# An antibody against a Mut7-C domain-containing protein

The target is a bacterial ubiquitin Mut7-C domain-containing protein, possibly just one domain of it. Its site combines a basic helical stretch, neighboring strands and a largely nonpolar loop near the C-terminus.

Target sequence: MRVQVRLHASLRKYLPPDALDDTVVVELKPGATVADAIAALRIPPNHAKIAVVDGKQSDLEAPLEEGQQLSLFPPLAGGC

Starting antibody Fv: VH: EVQLVESGGGLIQPGGSLRLSCVVSGFTVSKKYMSWIRQAPGKGLEWVSVIFTGGTTFYADSVKGRFTISRDSSQNTLYLQMNSLRAEDTAVYYCARDDKALDAWGQGTLVTVSS VL: DIQMTQSPSPLSASVGDRVTITCQASQDISIDLNWYQQKPGKAPKLLIHDADNLHAGVPSRFSGSGSGTDFTFTISSLQPEDIATYYCQQDFAIPFTFGGGTKVEIK

In silico complex, binder last:
């Protein structure tokens, strides 16, 4: 399945050099999760902690579906 | 030429509400991250809020639930709605564009919260 | 929150001196550290982004270095117009916190 991933803030350093609008299409196995997309982009797990899928905040363990738009944000700091 | 101009600051009593505006030119407000940063008199800089290009927002804990960042692309304007104002909210408020970092700032608008 | 500790504060130096300001993060922030200059009565101005990248139009006497938790900002030869307060800021994690600032004065 194919998912559009937009990287925000300090996560933009993980974009390929030819990315448009801070967005990359990621090919994933059926049933893959948000965490699988993060790993596929080689983003360290401690750097991408907030996910928005099709405009709704999502858990990192949530499964993705074909054609969804995933936005990733840096973590909330400070242990809360 | 990039310009950011804040307005809407003033004197307000505790518990009051105020809306700050930041009119931008030289870029489209919705195509860059936009932030509010404040500076209490004689103090350092404090990050307040950000709105990302997709519309997702985040807030400092000290203002969560009281402040709302928003924008209007048709007027190329960023807003900060401030409710339930407290004396500790007294500061100069800057709007800023985030392009790799906060690379363009307005002149600031003073908000004074005092009885 | 990631705490950003700047030192020294304040700092007095002579024109022509090499000035060094440090910024320490309470956790690893990779290279996600920016430096700003603020002159009295003015808005801050970006000098350096991502630890060591000089922003366009910034004089080459300004530089930055570091990664992880320890970062350094340097003015190679202090000029009279460099009297200002300097702030570091991390943008690794939300909230994007600033250091307390370092006021640079001519002695």
């Amino acid at each position: 399945m194919r998912v559009q991933v937009r990287l925000h803030a300090s996560l933009r350093k993980y974009l390929p050099p030819d990315a448009l609008d801070d967005t990359v299409v990621v090919e994933l196995k059926p049933g893959a999760t948000v965490a699988d997309a993060i790993a596929a982009l080689r983003i360290p797990p401690n750097h991408a902690k907030i996910a928005v899928v099709d405009g709704k905040q999502s858990d990192l363990e949530a499964p993705l579906e074909e054609g969804q738009q995933l936005s990733l944000f840096p973590p909330l700091a400070g242990g809360c | 030429e990039v310009q950011l101009v804040e307005s809407g600051g003033g004197l307000i009593q505790p518990g009051g509400s105020l809306r700050l505006s930041c009119v931008v030119s030289g870029f489209t407000v919705s195509k860059k991250y936009m932030s509010w940063i404040r500076q209490a008199p004689g103090k350092g800089l404090e990050w307040v809020s950000v709105i990302f290009t997709g519309g997702t927002t985040f807030y400092a804990d000290s203002v969560k639930g009281r402040f709302t960042i928003s924008r209007d692309s048709s007027q190329n304007t960023l807003y900060l709605q401030m409710n339930s104002l407290r004396a500790e909210d007294t500061a100069v408020y800057y709007c800023a564009r985030d392009d790799k970092a906060l690379d363009a700032w307005g002149q600031g608008t003073l908000v004074t919260v005092s009885s | 929150d990631i705490q950003m500790t700047q030192s020294p504060s304040p700092l007095s130096a002579s024109v022509g001196d090499r000035v060094t300001i440090t910024c320490q993060a309470s956790q690893d922030i990779s290279i996600d550290l920016n430096w700003y200059q603020q002159k009295p009565g003015k808005a801050p101005k970006l000098l350096i982004h991502d630890a060591d990248n000089l922003h366009a139009g910034v004089p080459s006497r300004f530089s930055g270095s570091g990664s992880g938790t320890d970062f350094t900002f340097t003015i190679s030869s202090l000029q009279p117009e460099d009297i200002a307060t300097y702030y570091c800021q991390q943008d690794f994690a939300i909230p994007f916190t600033f250091g307390g600032g370092t006021k640079v004065e001519i002695k």

Numbering runs sequentially along each chain, without an antibody numbering scheme. All structures and outcomes here come from computation, not measurement.

## Around the target's Phe73, Lys13 and His8

The first candidate, heavy-chain Phe58Tyr, is predicted to impair binding. Phe58 lies in CDR-H2 against the target's Ile50, Phe73 and Leu76. The variant cannot be placed reliably, but a hydroxyl may be costly in such nonpolar surroundings.

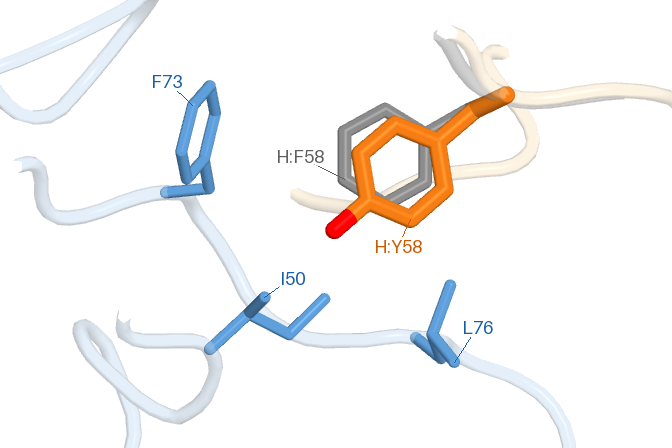
Heavy-chain Phe58Tyr is overlaid on the earlier pose near Ile50, Phe73 and Leu76, with the old side chain gray, the new one orange and target residues blue. Each close-up shows one of several predicted models, with close polar atoms joined by dashes; the description keeps to bonds found in a majority of the models.

With heavy-chain Asp98Ser and light-chain Asp32Ser, predicted affinity is lower. Asp98 only grazes the target's Arg12, whereas Asp32 rests on Ser10 and forms a salt bridge with Lys13. The new pose is uncertain, but removing two acids opposite basic residues is a plausible cause.

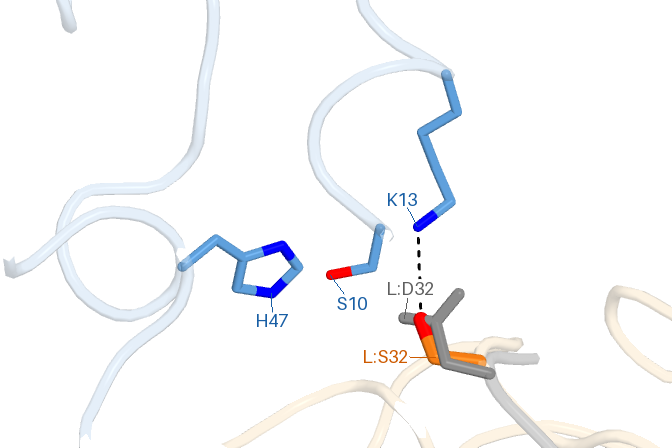
Light-chain Asp32Ser is shown with the target's Ser10, Lys13 and His47.

Heavy-chain Tyr33Trp/Lys100Ala with light-chain Phe92Ile/Ala93Ile is a poorer predicted binder. Tyr33, in CDR-H1, hydrogen-bonds to the target's His8 and Ala9 backbone and leans on Arg12, which Lys100 just reaches. Phe92 and Ala93 lie against the target's His47 and Pro75, respectively. Tryptophan may be too bulky, but without a dependable pose the four mutations cannot be separated.

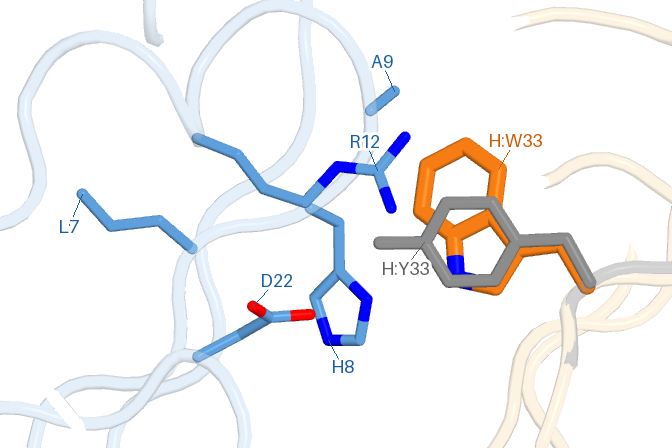
Heavy-chain Tyr33Trp is overlaid on the earlier pose near the target's His8, Ala9 and Arg12.

Heavy-chain Tyr33His is predicted to improve binding and becomes the running best. Histidine gives up the hydrogen bond to the target's His8, but still lies against His8 and Arg12 and bonds to the Ala9 backbone. The heavy-chain Asp98 backbone now bonds to Arg12. Light-chain Ile31 and Asp32 gain contacts with Lys13 and Ser10, while Ser30 and Phe92 each lose a hydrogen bond. The smaller ring may let the interface settle more comfortably.

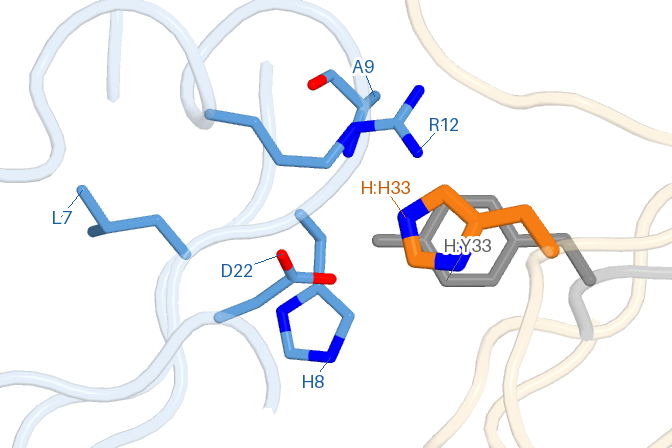
Heavy-chain Tyr33His is shown with the target's His8, Ala9 and Arg12.

## CDR-H2 and the light-chain loops

Predicted affinity is much lower for heavy-chain Lys31His/Phe52Pro. In the running best, Lys31 pairs with the target's Asp21, and Phe52 covers His8, Ala9 and Phe73. No trustworthy pose emerges; proline probably sacrifices aromatic packing and may distort CDR-H2, while histidine is a weaker ionic partner.

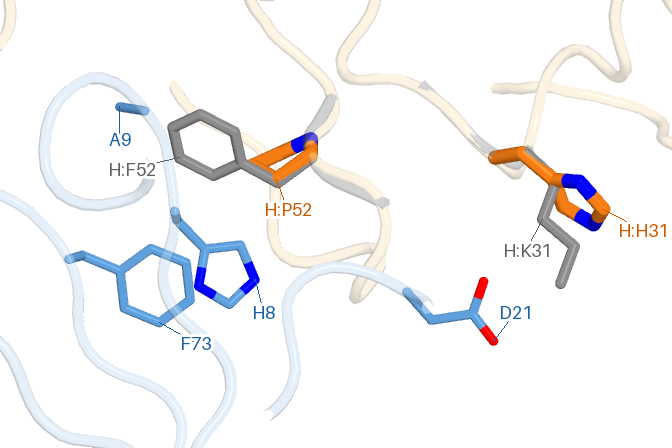
Heavy-chain Lys31His/Phe52Pro is overlaid on the earlier pose near the target's His8, Ala9, Asp21 and Phe73.

Heavy-chain Gly54Leu with light-chain Asp50Trp/Asp91Glu/Phe92Tyr is a far poorer predicted binder. Gly54 skims the target's Arg6 and His8, Asp50 pairs with Lys13, the Asp91 backbone bonds to Ser10, and Phe92 meets His47 and Pro75. All four replacements are larger and one removes a salt bridge. Either could matter, though the new pose is unresolved.

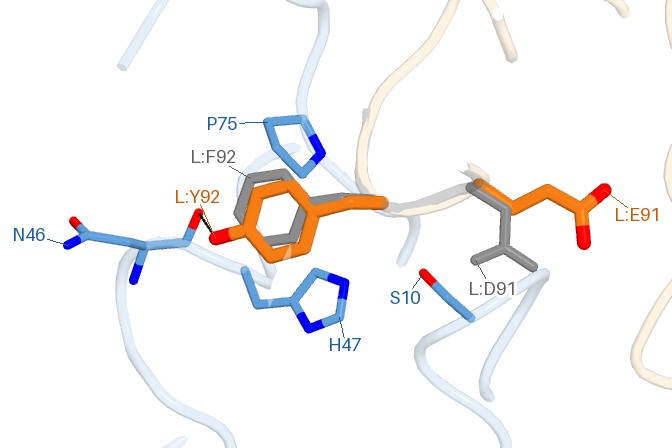
Light-chain Asp91Glu/Phe92Tyr is shown with the target's Ser10, His47 and Pro75.

Light-chain Asp32Glu/Asp50Leu/Asp91Asn/Ile94Glu is predicted to impair binding severely. The three aspartates engage the target's Ser10 and Lys13. Ile94 rests against Pro74 and Leu76, its backbone bonding to those of Pro75 and Ala77. With no reliable pose, the likely costs are a lost Lys13 partner and a charge placed against a nonpolar loop.

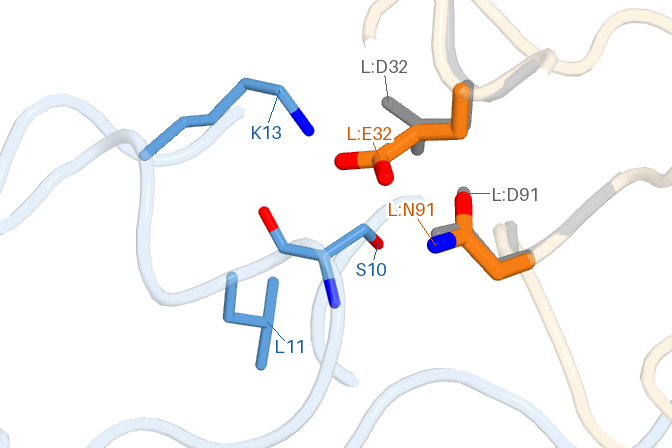
Light-chain Asp32Glu/Asp91Asn is overlaid on the earlier pose near the target's Ser10 and Lys13.

## Facing the target's Arg12 and Lys13

Heavy-chain His33Asp/Thr53Ser with light-chain Ser30Asp/Asp50Glu is a better predicted binder, and all four mutations enter the running best. Asp33 keeps the bond to the target's Ala9 backbone, and adds one to His8 and a salt bridge with Arg12. Ser53 preserves threonine's hydrogen bond to Arg6. Asp30 pairs with Lys13 and packs against His47, which serine only brushed. Glu50 touches Lys13 without the former salt bridge, and a few contacts elsewhere disappear. The new ion pairs plausibly outweigh these losses, although no mutation is tested alone.

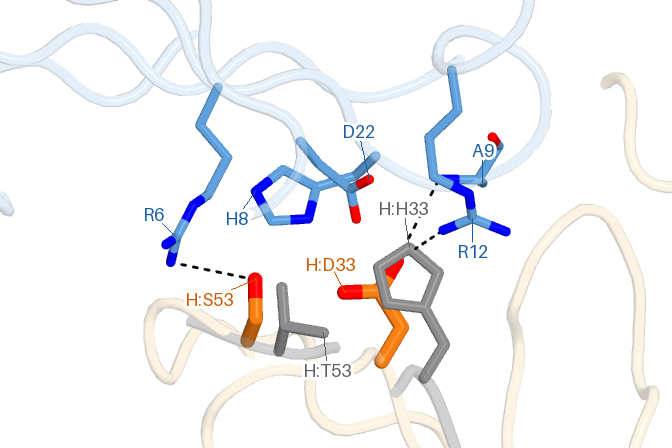
Heavy-chain His33Asp/Thr53Ser is shown with the target's Arg6, His8, Ala9 and Arg12.

Heavy-chain Asp33Glu with light-chain Ala93Gly leaves predicted affinity essentially unchanged, so the running best stands. Glutamate retains the links to the target's Arg12 and Ala9 but trades the His8 hydrogen bond for packing. Glycine nearly loses alanine's contact with Pro75 and Ala77. Gains elsewhere, including light-chain Phe92 against Pro75, may compensate.

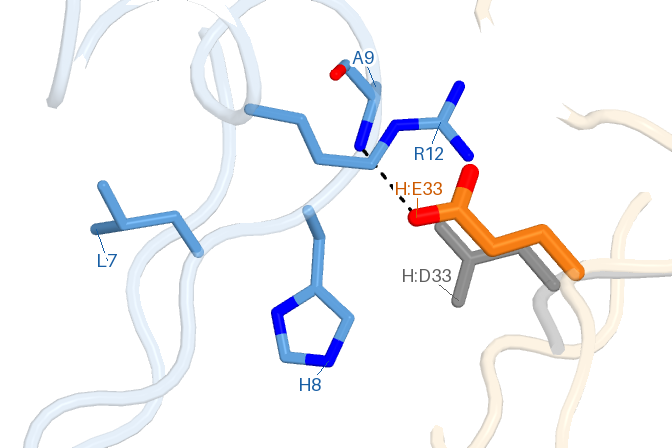
Heavy-chain Asp33Glu is shown with the target's His8, Ala9 and Arg12.

Heavy-chain Asp33Lys is predicted to impair binding sharply. It replaces the acid that engages the target's His8, Ala9 and Arg12 with a long, positive side chain. The pose becomes uncertain, but repulsion from Arg12 would explain why lysine fares so much worse than neutral or acidic residues here.

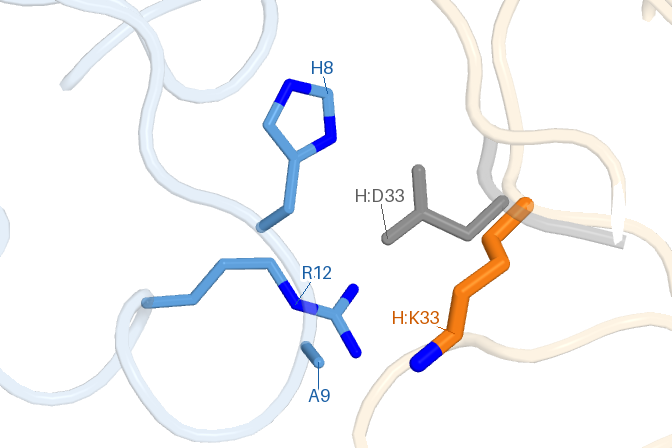
Heavy-chain Asp33Lys is shown with the target's His8, Ala9 and Arg12.

## CDR-H3, CDR-L3 and CDR-L1

For heavy-chain Asp99Tyr with light-chain Asp91Asn, predicted affinity is lower. Tyrosine packs against the target's Arg12, which aspartate scarcely reached, and Asn91 keeps the backbone bond to Ser10. However, heavy-chain Asp98 loses the salt bridge it makes with Arg12 in the running best, perhaps a poor exchange for the added packing.

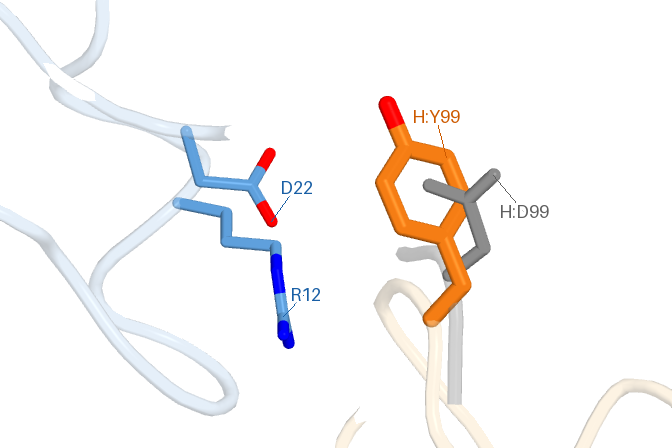
Heavy-chain Asp99Tyr is shown with the target's Arg12 and Asp22.

Heavy-chain Gly54Ser/Asp98Asn/Asp99Gln with light-chain Ala93Lys is a much poorer predicted binder. Ser54 remains marginal, like glycine. Asn98 and Gln99 hydrogen-bond to the target's Arg12, but the Asp98 salt bridge is gone. Lys93 adds Leu76 to alanine's contacts with Pro75 and Ala77. The lost ion pair and the charge beside this nonpolar loop may both contribute.

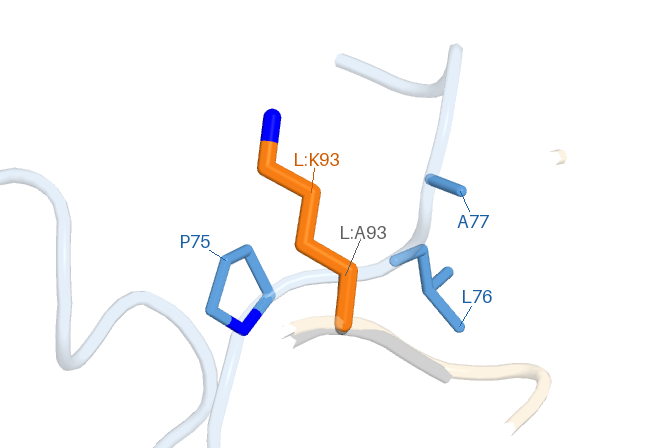
Light-chain Ala93Lys is shown with the target's Pro75, Leu76 and Ala77.

Light-chain Ala93Asp alone gives far lower predicted affinity. Aspartate still meets the target's Pro75 but no longer Ala77. That loss hardly explains the drop, since the glycine candidate also loosened this contact. More probably, the carboxylate sheds water without finding a partner.

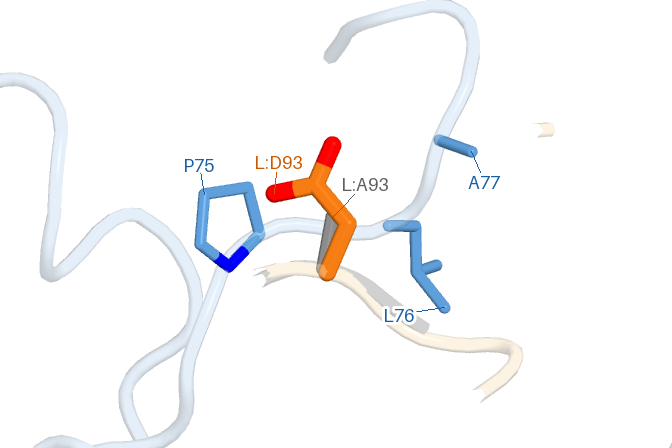
Light-chain Ala93Asp is shown with the target's Pro75, Leu76 and Ala77.

Heavy-chain Asp99Ser with light-chain Phe92His is predicted to improve binding, making this pair part of the running best. The Ser99 backbone bonds to the target's Arg12, previously only grazed, and the Asp98 salt bridge survives. His92 lies against His47 as phenylalanine did, and light-chain Ile31 regains contact with Lys13. A better fit around both basic residues may be responsible, but the credit cannot be divided.

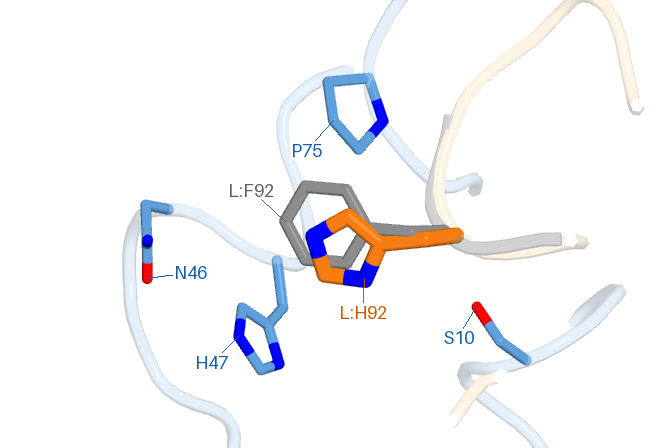
Light-chain Phe92His is shown with the target's Ser10, His47 and Pro75.

Heavy-chain Asp98Glu with light-chain Asp30Gln is a poorer predicted binder. Glu98 keeps the salt bridge to the target's Arg12 and adds packing. Gln30 exchanges the Lys13 salt bridge for a hydrogen bond and leaves His47. Light-chain His92 gains a bond to His47, while Ile94 loses contact with Pro74. The weakened hold on Lys13 is one possible explanation.

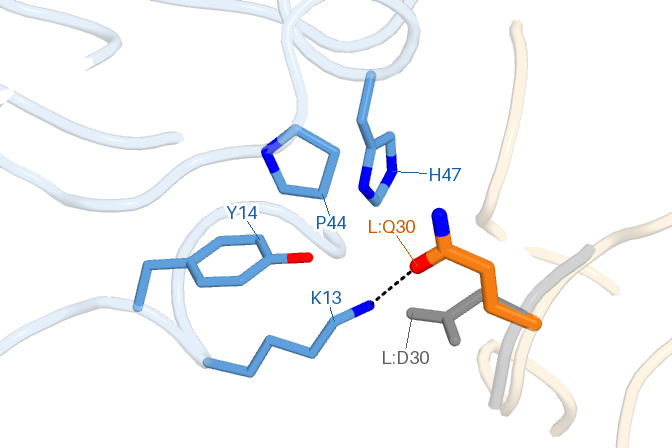
Light-chain Asp30Gln is shown with the target's Lys13 and His47.

## What this target wants from a binder

The best design overall carries heavy-chain Tyr33Asp/Thr53Ser/Asp99Ser and light-chain Ser30Asp/Asp50Glu/Phe92His. Its predicted affinity is far higher than the starting antibody's, and its interface is confidently modelled.

Final sequence: VH: EVQLVESGGGLIQPGGSLRLSCVVSGFTVSKKDMSWIRQAPGKGLEWVSVIFSGGTTFYADSVKGRFTISRDSSQNTLYLQMNSLRAEDTAVYYCARDSKALDAWGQGTLVTVSS VL: DIQMTQSPSPLSASVGDRVTITCQASQDIDIDLNWYQQKPGKAPKLLIHEADNLHAGVPSRFSGSGSGTDFTFTISSLQPEDIATYYCQQDHAIPFTFGGGTKVEIK

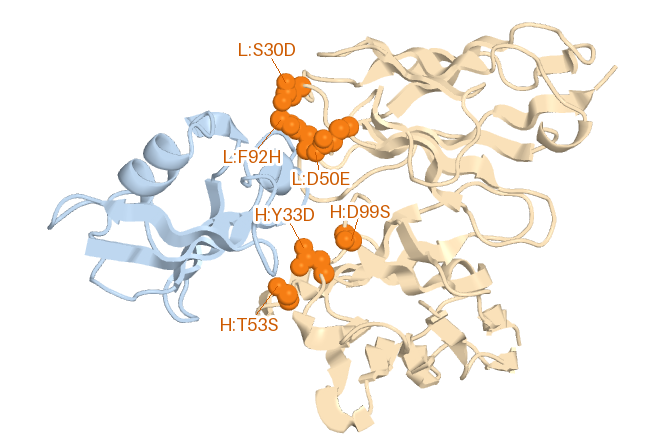
The final complex has the target in pale blue, the binder in pale orange and side chains that differ from the start as orange spheres.

The predictions favor acids opposite the target's basic helix: heavy-chain Asp33 and Asp98 for Arg12, and light-chain Asp30 and Asp32 for Lys13. Small polar residues suit heavy-chain 53, facing Arg6, and 99, whose backbone meets Arg12. Light-chain His92 supplies a ring against His47.

They also favor keeping the rest of the core nonpolar. Heavy-chain Phe52 and Phe58 cover the target's Phe73, Ile50 and Leu76, while light-chain Ala93 and Ile94 follow the loop from Pro74 to Ala77, with Ile94 adding backbone hydrogen bonds.

The clearest things to avoid, each predicted from a single mutation, are lysine at heavy-chain 33, tyrosine at heavy-chain 58 and aspartate at light-chain 93. Combined mutations also caution against giving up salt bridges to Arg12 or Lys13 for neutral contacts.